# Redesigning a nanobody against gp17

The target is tail completion protein gp17 from Bacillaceae, possibly one domain of it.

Target sequence: MDSLDMFYQALKADPYISEQVGPRIKYYEYPESGDVDKPYMVLEEIAPSEPGSYADGTWLTLSVFVHVEIWSPNRTTTRLLAEKVRDHIWDTFKIRQVGGLTEYDNEVFRDARRYQGSVYREDLDQL

Starting nanobody, numbered sequentially: QVQLVESGGGSVQAGGSLRLSCAASGSVDDIAKFGWFRQAPGKEREGVAALRSYSGRTYYANSVKGRFTVSLDNAKNTVYLQMNSLKPEDTALYYCAASLFLGAKDLGEDEYKYWGQGTQVTVSA

Modelled complex:
């Protein structure tokens, strides 16, 4: 399971995110046919995951560096989704937000955040 | 806020090459993608190439795929468009653009908030 699949599965498991975004979590690009009148998310892997923290002839962790973007016509929804993603990713993986910004333009609220850290192999079994 | 300054335009014969540069300044760490666009006289502006700054992923219009290469020098915050095998139909005013967000389309001009002034490329037969 790569870092995008990790994020996708964890985010879909959150009831608030699932209710607000539903199937509108996409990798790299949001499709032309997609609904833009409802909240949507785009995920991009910034760097491939690398094994780390070696012990006993094997690796214990995988590195993660992912960009998560949320677009919505509603300010409060965009903010709550972004905070929920930040908190859920931390609670699930201990991966922290390392950057981000927000913008309002052309009646669309945008939130873009980057998440970086390492996950233990055993934590991947909880998805 | 982001400022973009293009350079490197000029005149060349068909089959020749040019390299355009786009120096970015301001909030450059927040730029999620760069785009190169062009507008020929009497035509709508079209996307040519794009580069996502964090991942390095690139996107090209079919008309330039295989001939043009976009790249980024992070140390200089400068995006390049290497244009090879130039054709007369590549003649246009070329613009550098930047967005703070990935959005829905990399080659869609509506996705880009920051624009340079443009640099002219002329390809003679």
């Amino acid at each position: 399971m790569d870092s995008l699949d990790m994020f996708y599965q964890a985010l879909k498991a959150d009831p608030y995110i699932s209710e607000q975004v539903g199937p509108r979590i996409k990798y790299y690009e949001y499709p032309e046919s997609g609904d833009v009148d409802k909240p949507y998310m785009v995920l991009e892997e910034i760097a491939p995951s690398e094994p780390g923290s070696y012990a006993d002839g094997t690796w214990l962790t995988l590195s993660v560096f992912v960009h998560v973007e949320i677009w919505s016509p509603n300010r409060t929804t965009t903010r709550l989704l972004a905070e929920k993603v930040r908190d859920h990713i931390w609670d699930t993986f201990k991966i922290r937000q390392v950057g981000g910004l927000t913008e309002y333009d052309n009646e669309v609220f945008r939130d873009a955040r980057r998440y970086q850290g390492s996950v233990y192999r055993e934590d991947l079994d909880q998805l | 806020q982001v400022q973009l300054v293009e350079s490197g335009g000029g005149s060349v014969q068909a089959g020749g090459s040019l390299r355009l540069s786009c120096a970015a300044s301001g909030s450059v760490d927040d730029i999620a993608k760069f785009g190169w666009f062009r507008q020929a006289p009497g035509k709508e502006r079209e996307g040519v190439a794009a580069l996502r700054s964090y991942s390095g992923r690139t996107y090209y219009a079919n008309s330039v795929k295989g001939r043009f290469t976009v790249s980024l020098d992070n140390a200089k915050n400068t995006v390049y468009l290497q244009m090879n095998s130039l054709k007369p139909e590549d003649t246009a005013l070329y613009y550098c653009a930047a967005s703070l967000f990935l959005g829905a389309k990399d080659l869609g001009e509506d996705e880009y908030k920051y624009w340079g002034q443009g640099t002219q490329v002329t390809v003679s037969a």

All structures and binding effects here are computational predictions, not experimental measurements.

## Round 1: R57F+L102I

In the binder's CDR2, R57 rested against target Y28. In CDR3, L102 touched target E44, H67 and E69, its backbone hydrogen-bonding to E69. The variant was predicted to bind more weakly than the parent sequence, the best design so far. It had no reliable pose, and neither swap could be singled out.

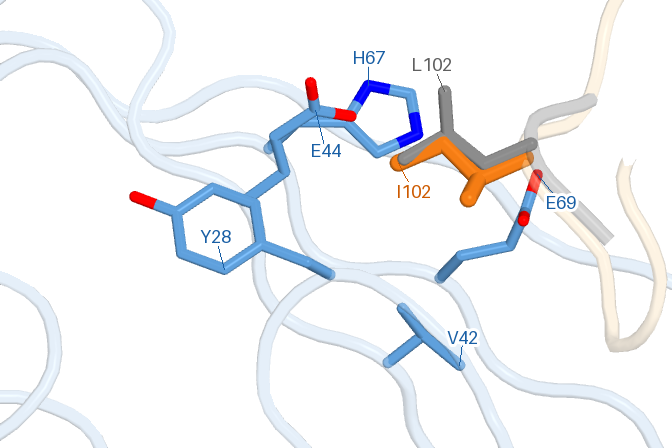
L102I near target Y28, V42, E44, H67 and E69, with the old side chain gray, the new one orange and target residues blue. Only one of the repeated predictions is pictured each time, with dashes for its possible hydrogen bonds; the text goes by what most predictions agree on, which may be fewer bonds.

## Round 2: F101R

Binder F101 in CDR3 covered target E69, L101, T102, E103 and R110 through A112. Due to F101R, the predicted interaction was undermined, and its geometry became uncertain. Despite the nearby glutamates, this patch probably suits a flat, nonpolar ring better than a flexible cation.

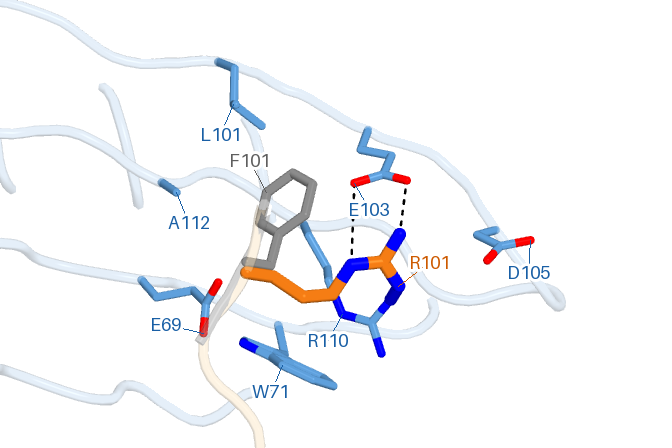
F101R near target E69, W71, L101, E103 and R110.

## Round 3: F101K+L102K

These neighboring binder residues both touched target E69. Honestly, the double mutant looked like a step backward in the prediction. No dependable pose emerged, perhaps because burying two charges cost more than the acidic surface repaid.

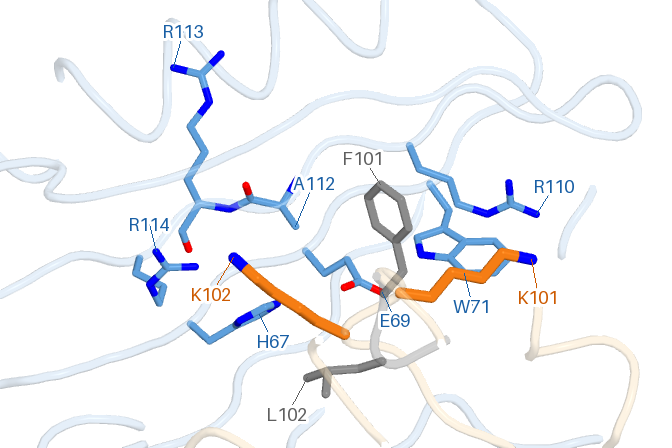
F101K+L102K laid onto the earlier design's pose, near target H67, E69, W71 and R110.

## Round 4: D30N+Y54F

Binder D30 in CDR1 had no consistent contact, while Y54 in CDR2 touched target I46, H67 and R114 and hydrogen-bonded to R114. Predicted binding improved, making this the parent sequence.

N30 now touched target L101 and hydrogen-bonded to R114, while F54 stayed against I46 and R114. Binder R57 gained a salt bridge to target E44 and a hydrogen bond to the E45 backbone. The amide seemed to take over the lost hydroxyl's role, although neither swap was tested alone.

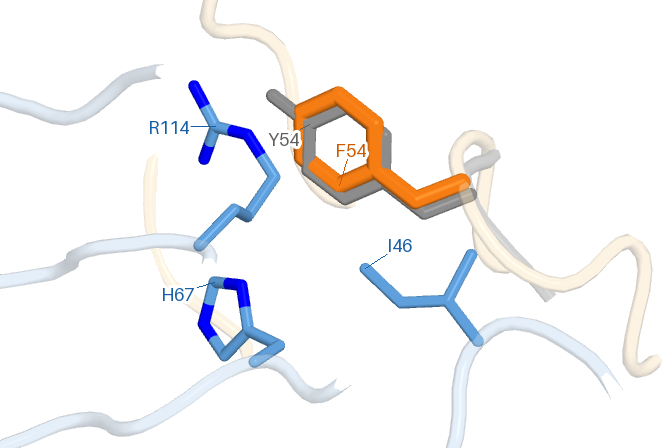
Y54F beside target I46, H67 and R114.

## Round 5: F101L+A104P

Binder F101 lay across the patch around target E69 and R110, and A104 grazed target E29 and Y30. This variant was a much weaker predicted binder than the parent sequence and could not be placed reliably. Leucine may have covered too little surface, or proline may have distorted CDR3.

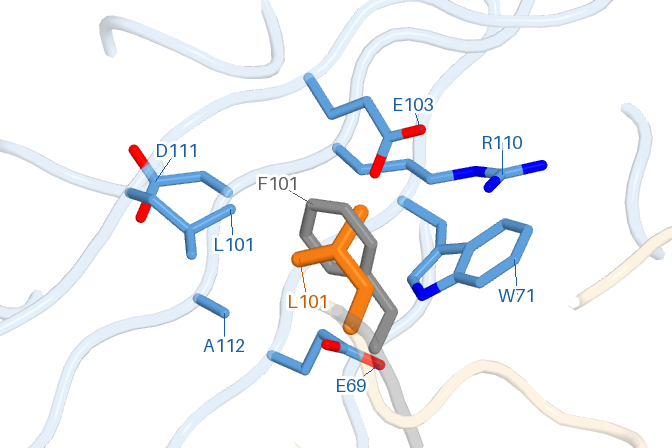
F101L near target E69, L101, E103 and R110.

## Round 6: S55N

Binder S55 in CDR2 hydrogen-bonded to target E44 and touched I46. Due to S55N, the modelled interaction was severely undermined. N55 still bonded to E44, but binder R57 lost its bonds to target Y28, E44 and E45. The larger side chain apparently preserved one interaction at its neighbor's expense.

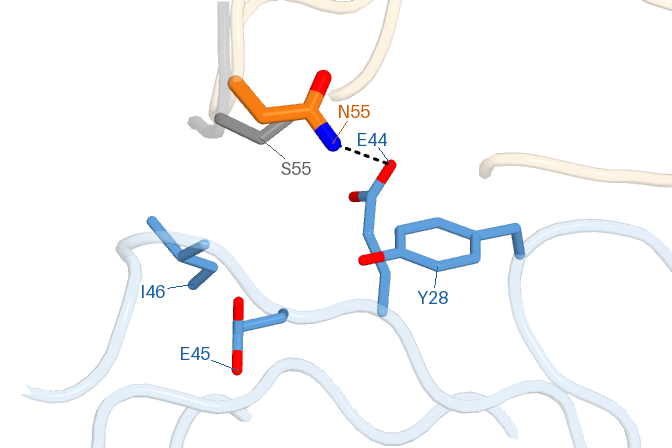
S55N near target Y28, E44, E45 and I46.

## Round 7: R52N+Y114S

Binder R52 in CDR2 formed a salt bridge with target E44 and a hydrogen bond to the Y28 backbone. Y114 in CDR3 only brushed target E103. The mutant looked like a large step backward in predicted binding, with no trustworthy pose. Losing arginine's charge and reach was a plausible cause, though Y114S may have contributed.

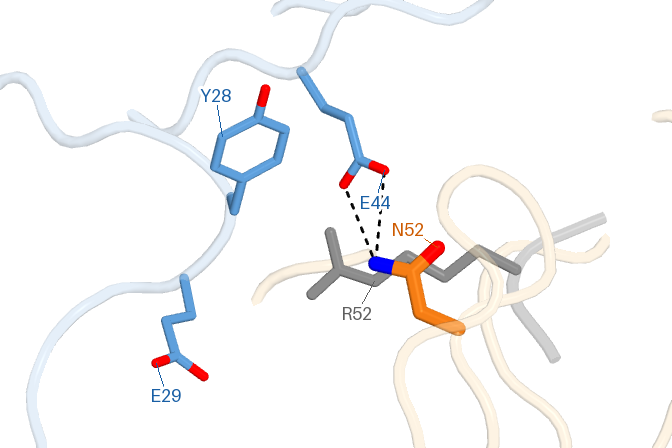
R52N near target Y28, E29 and E44.

## Round 8: F54W

Binder F54 sat against target I46 and R114. With tryptophan there, computed binding deteriorated sharply and the pose was unresolved. A site that had accepted tyrosine and phenylalanine probably lacked room for a double ring.

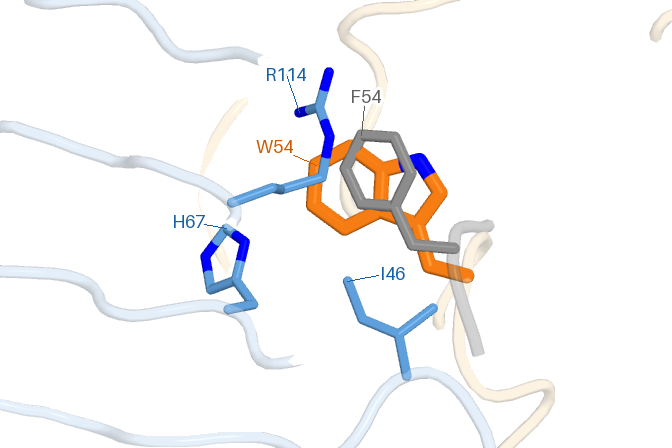
F54W near target I46, H67 and R114.

## Round 9: F101Y+D106S

Binder F101 filled its broad patch, while D106 in CDR3 sat close to the like charge of target E29. The variant was predicted to be a weaker binder than the parent sequence.

S106 hydrogen-bonded to target E29, and binder R52 gained a salt bridge there. Y101 hydrogen-bonded to target E103 but left L101 and D111, and binder R57 lost its bond to target E45. The lost contacts may have outweighed the new polar ones.

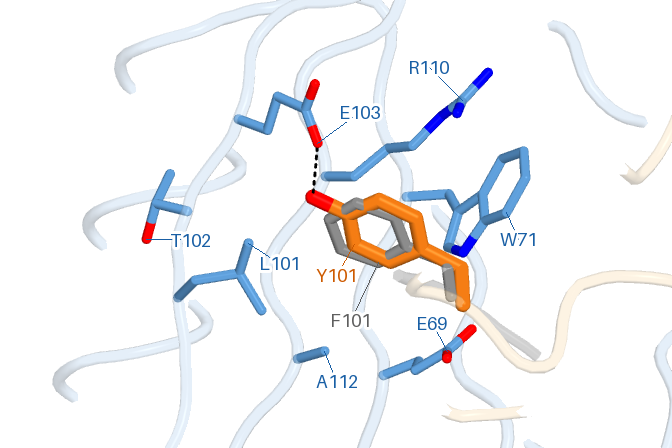
F101Y near target E69, L101, E103, R110 and A112.

## Round 10: R52L+G103L

Binder R52 held target Y28 and E44, and the backbone of G103 in CDR3 hydrogen-bonded to target E69. Due to these swaps, the predicted interaction was badly undermined, leaving no credible pose. Leucine could not supply arginine's salt bridge and may also have crowded the glycine's close approach.

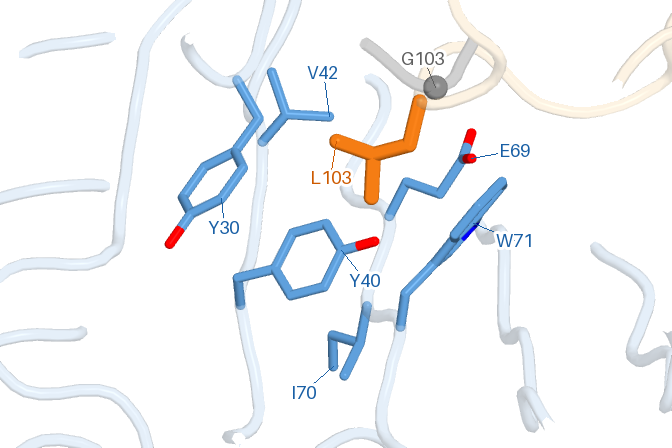
G103L near target Y30, V42, E69 and W71.

## Round 11: L100K

Binder L100 in CDR3 touched target L101. Honestly, the mutant looked like a wash in predicted binding, so the parent sequence stayed. K100 kept the same contact, presumably through its hydrocarbon stem, without forming a salt bridge.

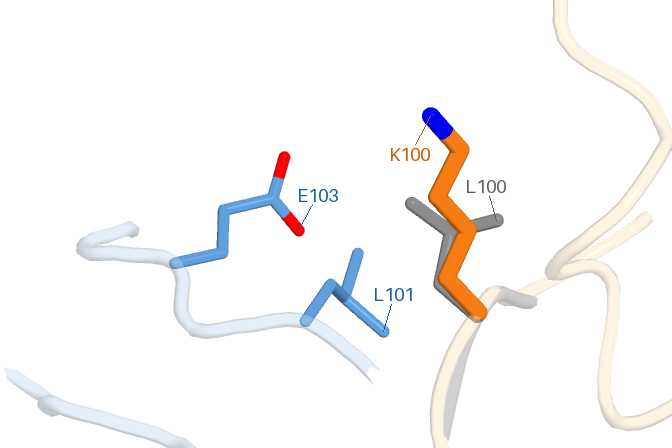
L100K beside target L101 and E103.

## Round 12: L100Y+D110S

Binder L100 leaned on target L101, whereas D110 in CDR3 had no lasting target contact. Modelled binding improved, and both swaps entered the parent sequence.

Y100 kept the contact and S110 made none. Binder N30 reached target G100, and binder G103 gained a backbone hydrogen bond with target Y30, although R57 lost its hydrogen bond to target Y28. The loops may have settled better, or shedding a negative charge may have helped near this acidic face. The contacts did not reveal which swap mattered.

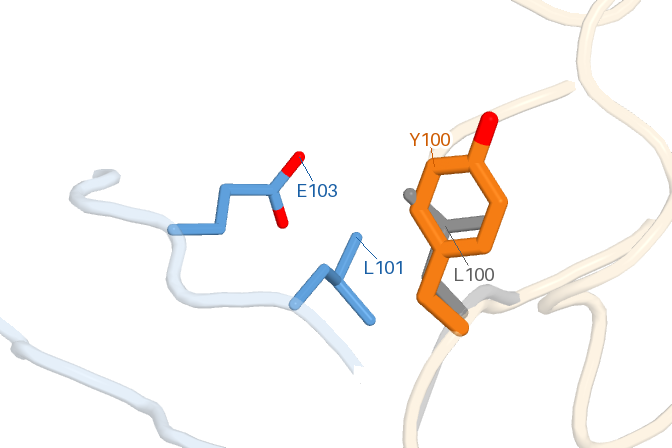
L100Y beside target L101 and E103.

## Round 13: S55Y+G103P

Binder S55 hydrogen-bonded to target E44, and the G103 backbone to target Y30 and E69. The variant was a far weaker predicted binder than the parent sequence, with no clear placement. Tyrosine probably crowded position 55, and proline lacks the backbone NH needed to donate a hydrogen bond. Either could have been responsible.

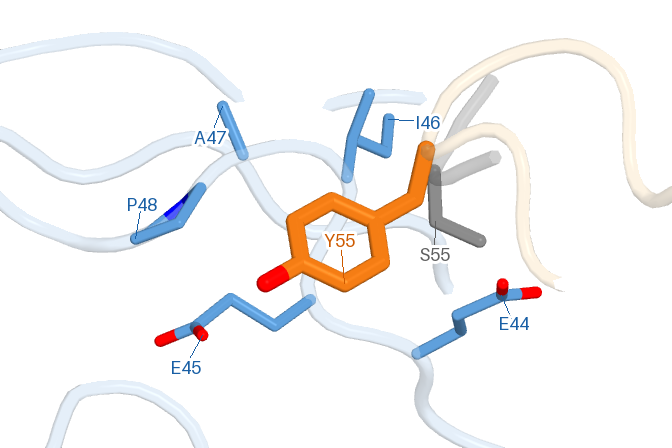
S55Y near target E44, E45 and I46.

## Round 14: K105G

Binder K105 in CDR3 lay against target E32 and formed a salt bridge with it. Due to K105G, the predicted interaction was reinforced, and this became the parent sequence.

G105 merely skimmed target E29, but binder S55 touched target I46 again and binder K113 gained a salt bridge to target D105. The old bridge was evidently dispensable in the model, and glycine's flexibility may have let CDR3 seat better.

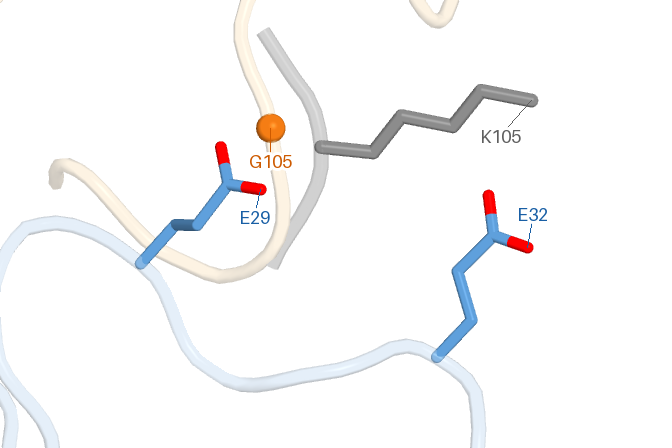
K105G near target E29 and E32.

## Round 15: L102F+Y114F

Binder L102 touched target E44, H67 and E69, and Y114 by now hydrogen-bonded to target E103. The mutant looked like a step backward in the prediction.

F102 additionally reached target Y28, V42 and L43, but F114 lost its contact. Binder F101 also left target W71, and binder K113 lost its bridge to target D105. The extra bulk may have shifted CDR3, or the missing hydroxyl may have loosened it.

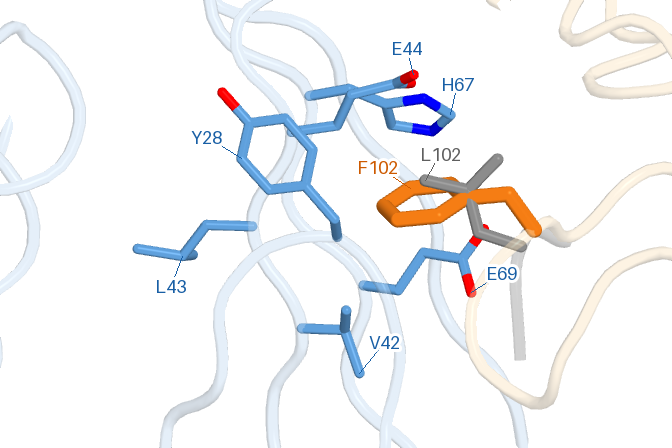
L102F near target Y28, V42, E44, H67 and E69.

## Round 16: S55H+R57W

Binder S55 touched target E44 and I46, while R57 engaged target Y28, E44 and the E45 backbone. Predicted binding deteriorated greatly versus the parent sequence.

H55 hydrogen-bonded to target E44 and E45, but W57 retained only Y28. Binder R52 switched its salt bridge from target E44 to E29. Leaving E44 without either arginine was a likely cost.

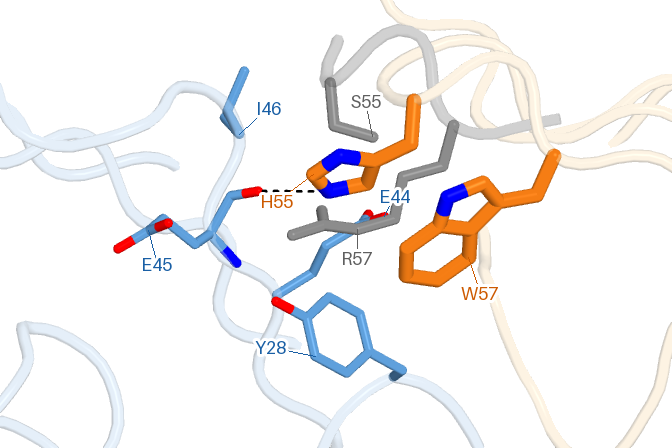
S55H+R57W near target Y28, E44, E45 and I46.

## What this target wants from a binder

The best design came from round 14 and carried D30N+Y54F+L100Y+K105G+D110S. It was predicted to bind far better than the starting nanobody, with a confidently modelled interface.

Final sequence: QVQLVESGGGSVQAGGSLRLSCAASGSVDNIAKFGWFRQAPGKEREGVAALRSFSGRTYYANSVKGRFTVSLDNAKNTVYLQMNSLKPEDTALYYCAASYFLGAGDLGESEYKYWGQGTQVTVSA

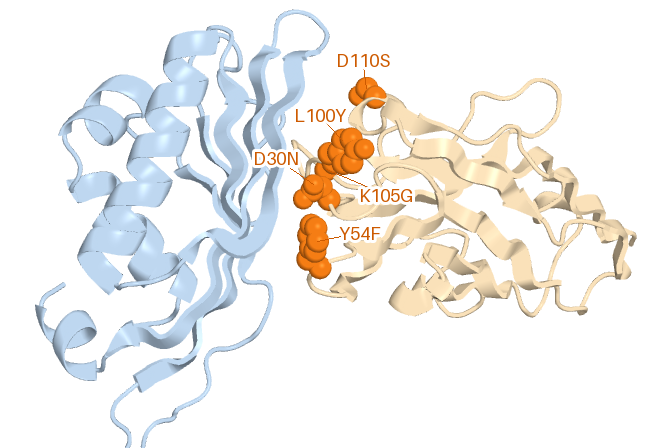
The final complex, with the target pale blue, the binder pale orange and side chains that differ from the start as orange spheres.

In CDR2, the predictions favor arginines at 52 and 57 with a small serine at 55, all engaging target E44. A single aromatic ring at 54 suits target I46 and R114, accompanied by CDR1's N30 bonding to R114.

In CDR3, they favor F101 across the patch around target E69, W71 and R110, L102 against target H67, and G103 with its backbone bonded to target Y30 and E69. Binder K113 and Y114 supply polar partners for target E103, with K113 also reaching D105. Position 100 is more tolerant, and glycine is preferred to lysine at 105.

The predictions argue against charge at binder position 101, extra bulk at 55 and tryptophan at 54. Variants replacing R52, R57, L102 or G103 also fared worse, though always with a second swap. New contacts are best judged by what they cost elsewhere in the interface.